Mutating a minibinder against a bacterial PilZ domain-containing protein

The surface covered by this binder was an exposed stretch of beta strand on a bacterial PilZ domain-containing protein, together with nearby loop residues. The binder, 80 residues long, laid its second strand alongside the target's and brought its fourth helix in beside them. All the structures and binding effects described here came from computation, and none from experiment.

Target sequence: MTREIVEKRRFPRHKVYTSGQLEMFDGSFPVSVEELSIEGLKIRSSGSVAPETHVAIRISVGRDIVFHGQVVWVMNMLTGEEHMYQMGLQIDAILDRGKEIIDIAEREILIQDLVVIIKRV

Starting binder: RKLLKFQKKALEGYSEEERKEIEKSPEWAVLQYNEEKKEFEYTKTSKKEAKKKKKENPEAVVAPESIFKEIIDLILSALQ

The two are predicted to dock like this:
């Protein structure tokens, strides 16, 4: 019996609030990063990207961190801040100052370091 | 897309008394999936307008906003 981790979240998600850039081959636009983890990001923006599209999210807070991932869902928030989208991404790769960080433990440390930096600002 | 089962799941964690208090909330929301655009549509609204939208689209999820985060989390978890 080893069917263990088919849970919605295997890694903690940190609630943050920081600016970033969503980058595609043919363009980019600013986003607000609301949650981050080694598995996924939740972002908010006035623009959106269709599900299944591969994108990069760049966060530059004293240190250039890039998350490569795929948009999993898009939610159109039709009230309050009208014409605002939230999007969830599944992360494929994490680059720290241009270097891909593969090891899970190193990714967790990187994420925690990033959260500390974000919340200090 | 069968979103209503997630609303039922979210409510299973509440007693009958808690459900009655949740129902009294003044702030409600409607969640629908737009197949054409491939996106969820989340609308904050009054209880009256939410119930009206439910009649127009029985497959929409209509609930007080206070429990909607749980409903959305369940839906998104199923998408992985």
């Amino acid at each position: 019996m080893t069917r263990e981790i088919v849970e919605k979240r295997r890694f903690p998600r940190h609630k943050v609030y920081t600016s970033g850039q969503l980058e595609m081959f043919d363009g980019s636009f600013p986003v607000s990063v609301e949650e981050l983890s080694i598995e996924g990001l939740k972002i908010r923006s006035s623009g959106s990207v269709a599900p299944e599209t591969h994108v990069a999210i760049r966060i530059s807070v004293g240190r250039d961190i890039v998350f490569h991932g795929q948009v999993v869902w898009v939610m159109n928030m039709l009230t309050g801040e009208e014409h605002m989208y939230q999007m969830g991404l599944q992360i494929d790769a994490i680059l720290d100052r241009g270097k891909e960080i593969i090891d899970i433990a190193e990714r967790e440390i990187l994420i925690q370091d990033l959260v500390v930096i974000i919340k200090r600002v | 897309r069968k979103l209503l089962k997630f609303q039922k799941k979210a409510l299973e964690g509440y007693s009958e008394e808690e459900r009655k208090e949740i129902e009294k909330s003044p702030e409600w929301a409607v969640l629908q999936y737009n197949e054409e655009k491939k996106e969820f549509e989340y609308t904050k609204t009054s209880k009256k307008e939410a119930k009206k939208k439910k009649k127009e689209n029985p497959e929409a999820v209509v609930a007080p906003e206070s429990i909607f985060k749980e409903i959305i989390d369940l839906i998104l978890s199923a998408l992985q």

At the start, the binder's F40 and Y42 made backbone hydrogen bonds with the target's V74, N76 and L78. From the helix, I72 touched the target's M75, while L76 and L79 rested against its W73. Each mutant was built on, and compared with, the best design so far, called the template.

The first mutant, E to Y at position 41, came out behind in the prediction. On the binder's strand, E41 had touched the target's L78. Tyrosine reached the target's N76 as well, but the binder's K44 lost contact with the target's T79, so the ring may have disturbed the strand's end.

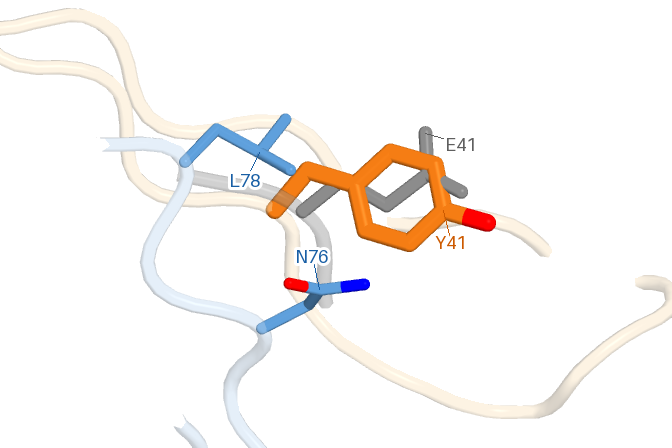
E to Y at position 41 near the target's N76 and L78, with the old side chain gray, the new one orange and target residues blue. Dashes in these pictures mark polar contacts in a single prediction; only those that persist from model to model count as bonds in the text.

With T to V at position 43, predicted binding was essentially unchanged. Valine, similar in shape, kept threonine's contact with the target's L78, suggesting that the hydroxyl mattered little. Contacts shifted elsewhere to no net effect.

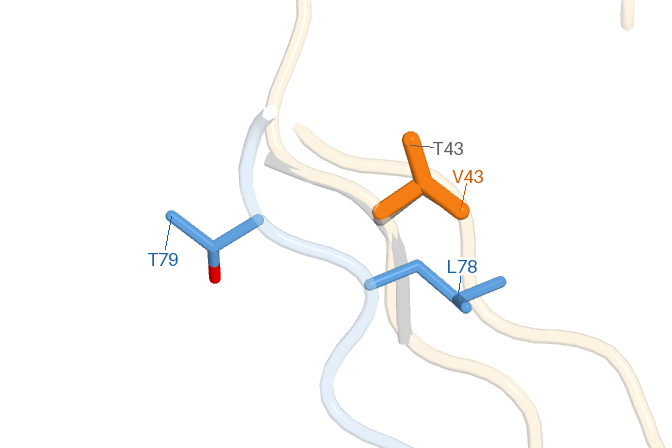
T to V at position 43, with the target's L78 and T79.

Changing Y to K at position 42 was predicted to diminish binding sharply. Tyrosine had lain against the target's M75 and M77, and with lysine the binder could not be placed reliably. A flexible, charged side chain was probably a poor substitute for a ring on these greasy methionines.

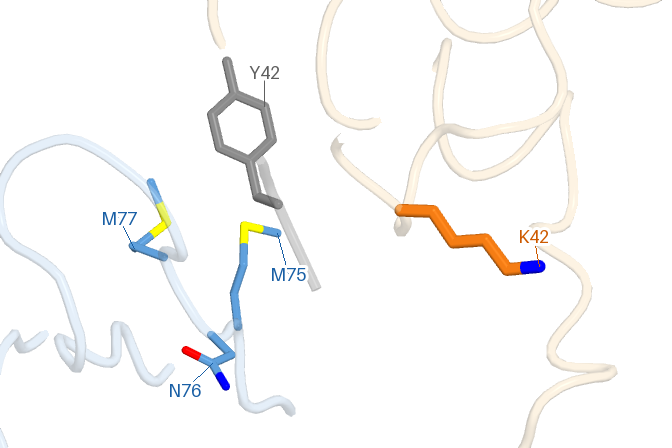
Y to K at position 42, with the target's M75, N76 and M77.

Predicted affinity fell with L to D at position 79, on the helix. Leucine had covered part of the target's W73, whereas the short, charged aspartate found no lasting partner. The binder's E39 also lost its hydrogen bond to the target's N76.

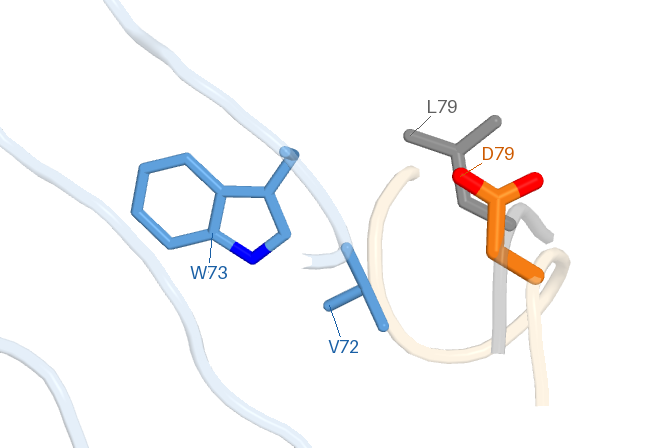
L to D at position 79, with the target's V72 and W73.

A mutant combining R to M at position 1, F to L at 40, E to Q at 41 and L to M at 79 was expected to be a stronger binder, and became the template. Position 1 stayed off the interface. L40 kept the backbone bonds and the contact with the target's M75, Q41 only grazed the target's N76 and L78, and M79 still met its W73. With such similar contacts, no single mutation could be credited.

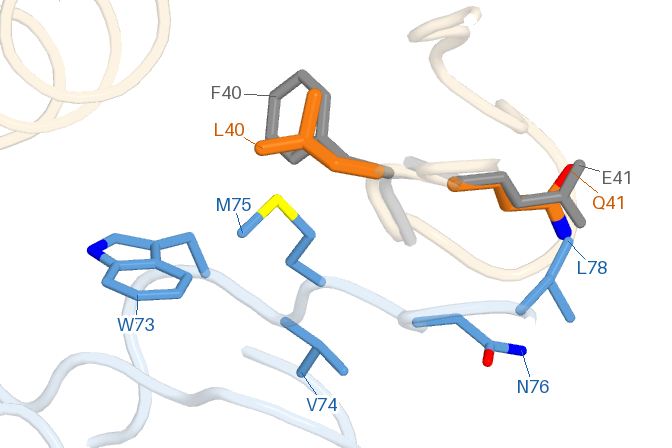
F to L at position 40 and E to Q at 41, with the target's W73 through N76 and L78.

Q to I at position 80, the binder's tail, reduced predicted binding. Glutamine had only brushed the target's R13 and W73, while isoleucine settled against its V72, W73 and G88. The added contact did not help, perhaps because a spot near arginine suited a polar group better.

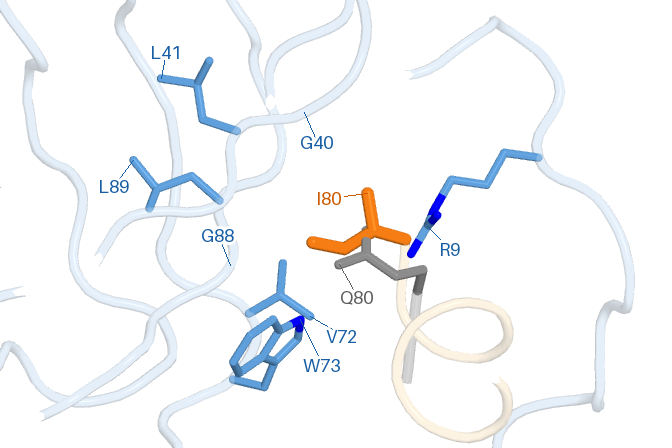
Q to I at position 80, with target residues including V72, W73 and G88.

S to I at position 77 left predicted affinity about level. This helix serine had no regular partner, and isoleucine merely skimmed the target's I5, V6 and K8.

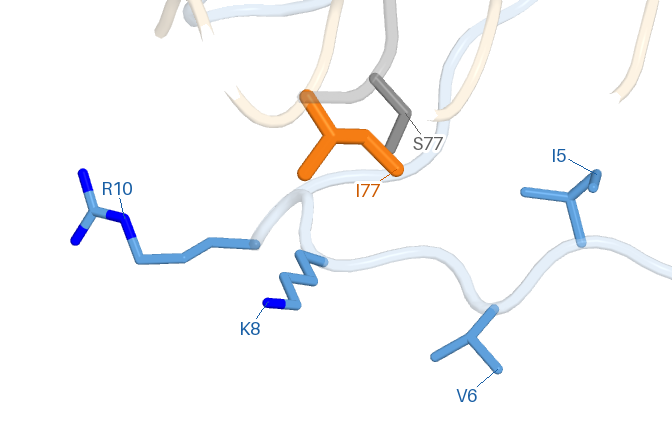
S to I at position 77, with the target's I5, V6, K8 and R10.

Q to E at position 80 was predicted to boost binding. In place of glutamine's glancing contacts, glutamate formed a salt bridge with the target's R13 and both hydrogen-bonded to and leaned against its W73. As the two side chains are nearly the same shape, the negative charge was the likely benefit. E80 joined the template.

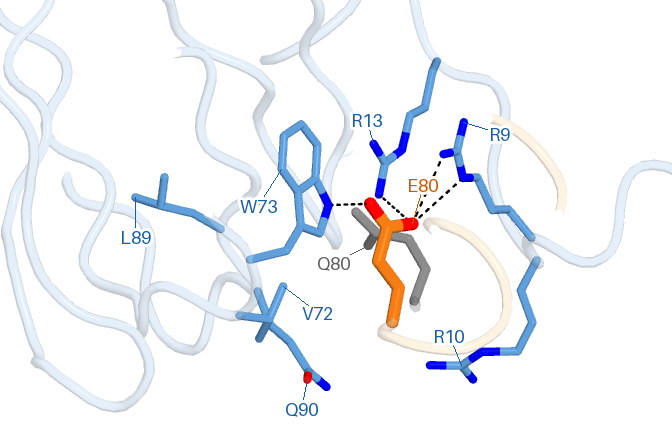
Q to E at position 80, with target residues including R9, R13 and W73.

Together, G to M at position 13, E to D at 18, L to Y at 40 and K to E at 44 came out behind in the prediction. Positions 13 and 18 lay away from the target, and Y40 kept leucine's contacts. Where K44 had grazed the target's L78, E44 made a backbone bond to it and touched T79. However, the binder's E80 lost its hold on the target's W73, a possible cost that could not be traced to one mutation.

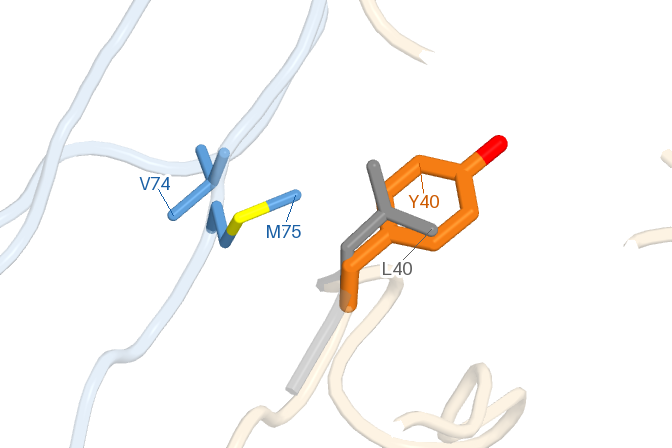
L to Y at position 40, with the target's V74 and M75.

Predicted binding held steady with S to D at position 77. Unlike serine, aspartate reached the target's R9, but only faintly. Opposite charges in such loose contact apparently added little.

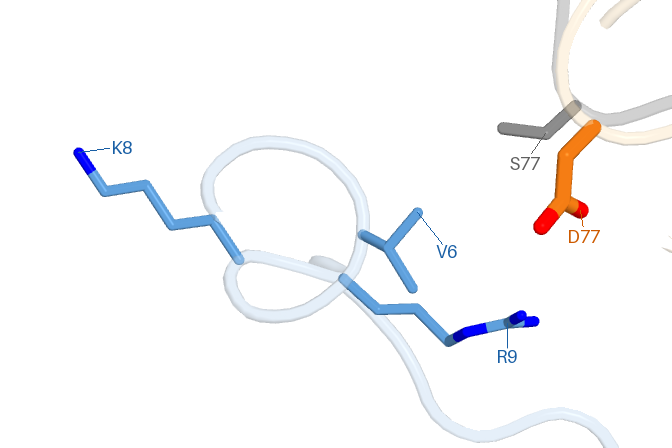
S to D at position 77, with the target's V6, K8 and R9.

The mutant with L to P at position 76 was expected to be a weaker binder. Leucine's nonpolar contact with the target's W73 gave way to a backbone hydrogen bond, and the binder shifted. New contacts formed, but E80 lost its bonds to the target's R13 and W73. Proline, which lacks the amide hydrogen a helix needs, may have distorted this segment.

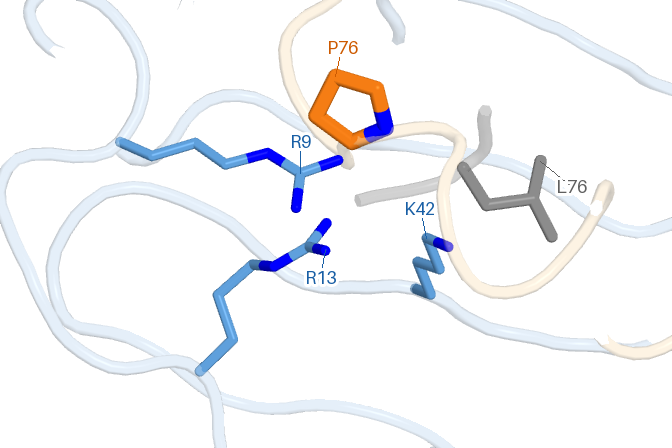
L to P at position 76, with the target's R9, R13 and K42.

With L to W at position 40, predicted affinity fell steeply. Tryptophan kept the backbone bonds to the target's V74 and N76 and the contact with its M75. Elsewhere, the binder's L31 gained contact with that methionine, and E80 stopped resting against the target's W73. These small changes did not explain so large a drop, though the bulky ring may have crowded the site.

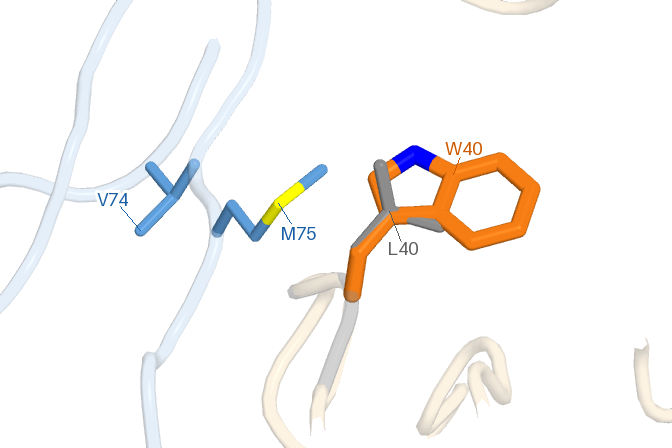
L to W at position 40, with the target's V74 and M75.

D to E at position 73 of the binder's helix made no real difference to predicted binding. Aspartate had no stable partner, and the longer glutamate reached the target's I5 without evident benefit.

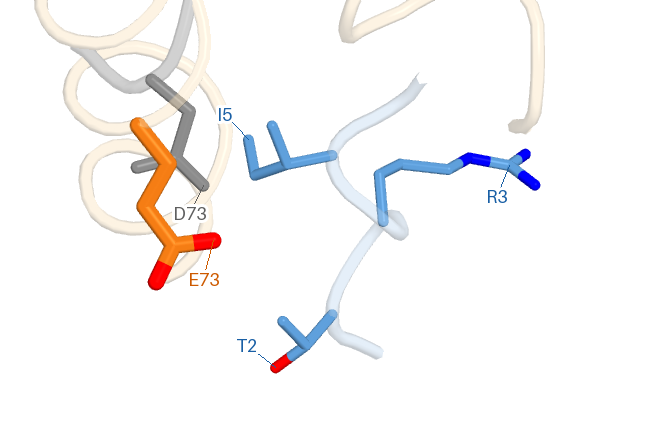
D to E at position 73, with the target's T2, R3 and I5.

F to M at position 68 improved predicted binding and was carried into the template. Neither residue made lasting contact with the target, so the contacts offered no explanation. Methionine may have changed how the fourth helix sat within the binder.

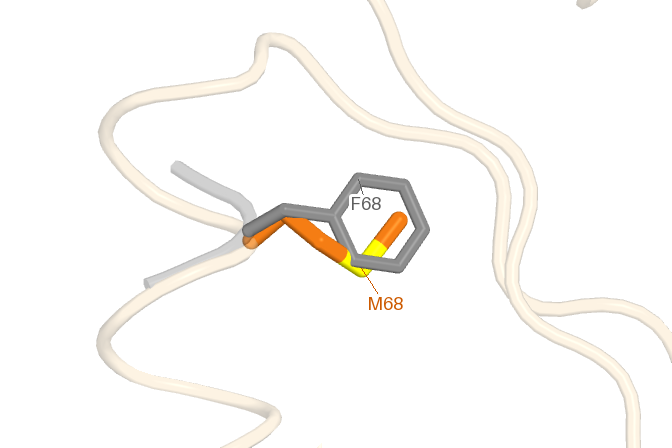
F to M at position 68, with no target residue close enough to show.

E to Y at position 39 was predicted to diminish binding. Like glutamate, tyrosine touched the target's V74 and hydrogen-bonded to its N76, and it added contact with N76 and Y85. Nothing in these contacts accounted for the decline.

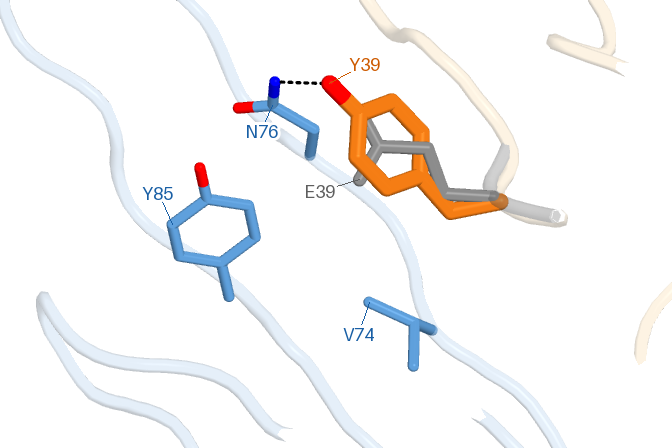
E to Y at position 39, with the target's V74, N76 and Y85.

Combining Q to T at position 41, Y to Q at 42, L to Y at 76 and M to Y at 79 put the mutant far behind in the prediction. The binder shifted, and T41 sat closer against the target's N76 and L78. Q42 kept the backbone bonds but gave up the target's M75 and M77. Y76 spread across the target's R13, K42 and W73, while Y79 left W73 for V72, and E80 also let go of W73. The uncovered methionines echoed the earlier lysine mutant, but the blame could not be apportioned.

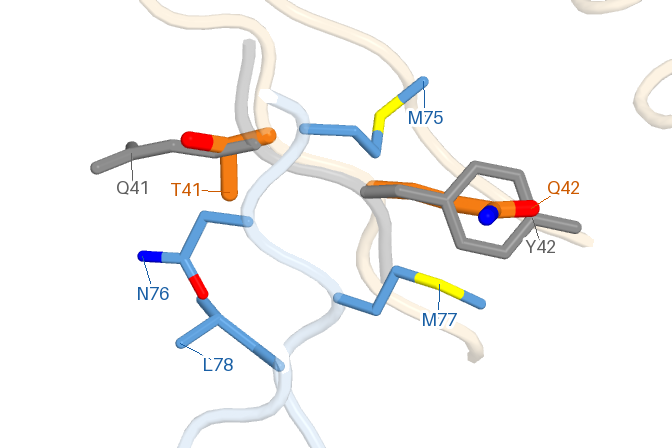
Y to Q at position 42 and Q to T at 41, with the target's M75 through L78.

Predicted binding was about the same with I to Y at position 22. This site, on the binder's second helix, engaged the target with neither side chain.

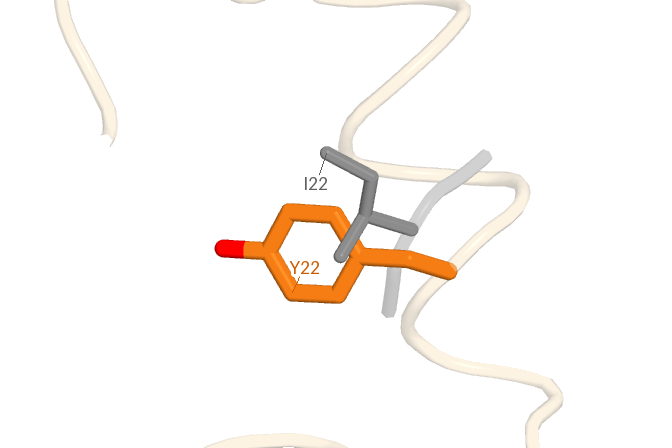
I to Y at position 22, with no target residue within drawing range.

The mutant carrying E to L at position 39, L to M at 40, Y to W at 42 and E to F at 80 was expected to be a much weaker binder. No dependable binding arrangement emerged. L39 could not supply glutamate's hydrogen bond to the target's N76, nor F80 its salt bridge, which in this template went to the target's R9. Both residues on the target's M75 had changed too, so the cause could not be isolated.

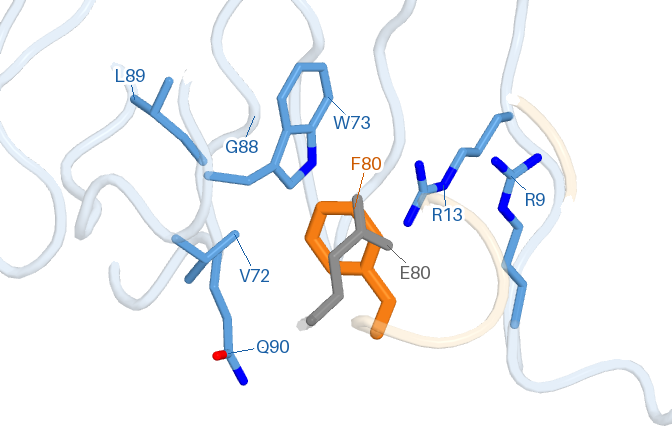
E to F at position 80, with target residues including R9, R13 and W73.

G to A at position 13 left predicted binding effectively unchanged. Alanine generally suits a helix better than glycine, but neither engaged the target from this spot on the first helix.

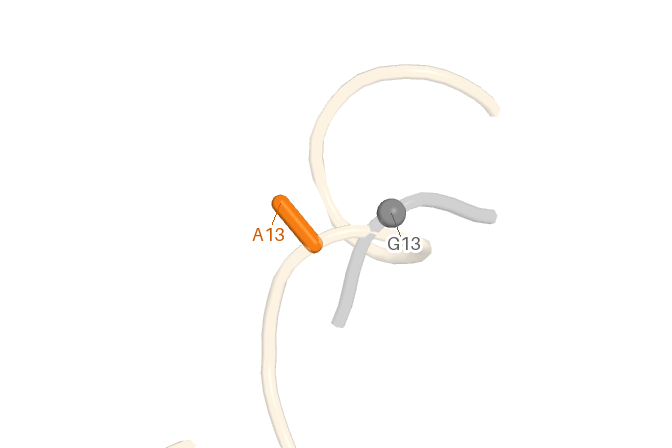
G to A at position 13, with no target residue near enough to appear.

The best design overall was the template carrying M1, L40, Q41, M68, M79 and E80. It came out far ahead of the starting binder in the prediction, with a confidently modelled interface.

Final binder: MKLLKFQKKALEGYSEEERKEIEKSPEWAVLQYNEEKKELQYTKTSKKEAKKKKKENPEAVVAPESIMKEIIDLILSAME

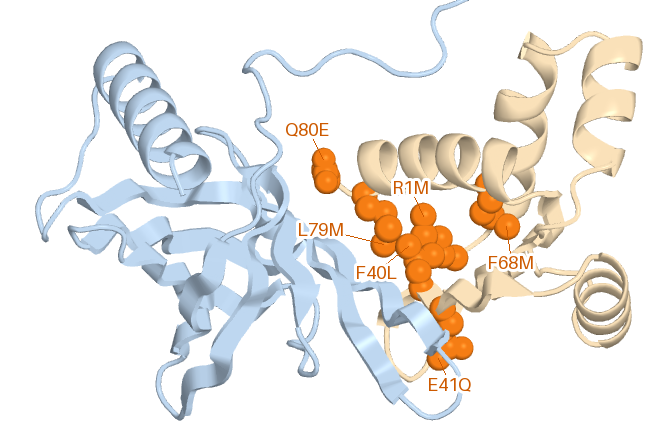
The final complex, with the target pale blue, the binder pale orange and side chains that differ from the start as orange spheres.

The predictions favored a binder that paired its strand with the target's V74, N76 and L78 through positions 40 and 42, and covered the target's methionines with leucine at 40, tyrosine at 42 and isoleucine at 72. They favored flexible or branched nonpolar side chains against the target's W73, namely leucine at 76 and methionine at 79. Glutamate suited position 39, bonding to the target's N76, and position 80, bonding to its W73 and to R9 or R13. Away from the interface, methionine was preferred to phenylalanine at 68.

The predictions disfavored lysine at 42, aspartate at 79, proline at 76, isoleucine at 80, tryptophan at 40 and tyrosine at 39 or 41. Several of those touched more of the target, so extra contact alone was a poor guide to predicted binding.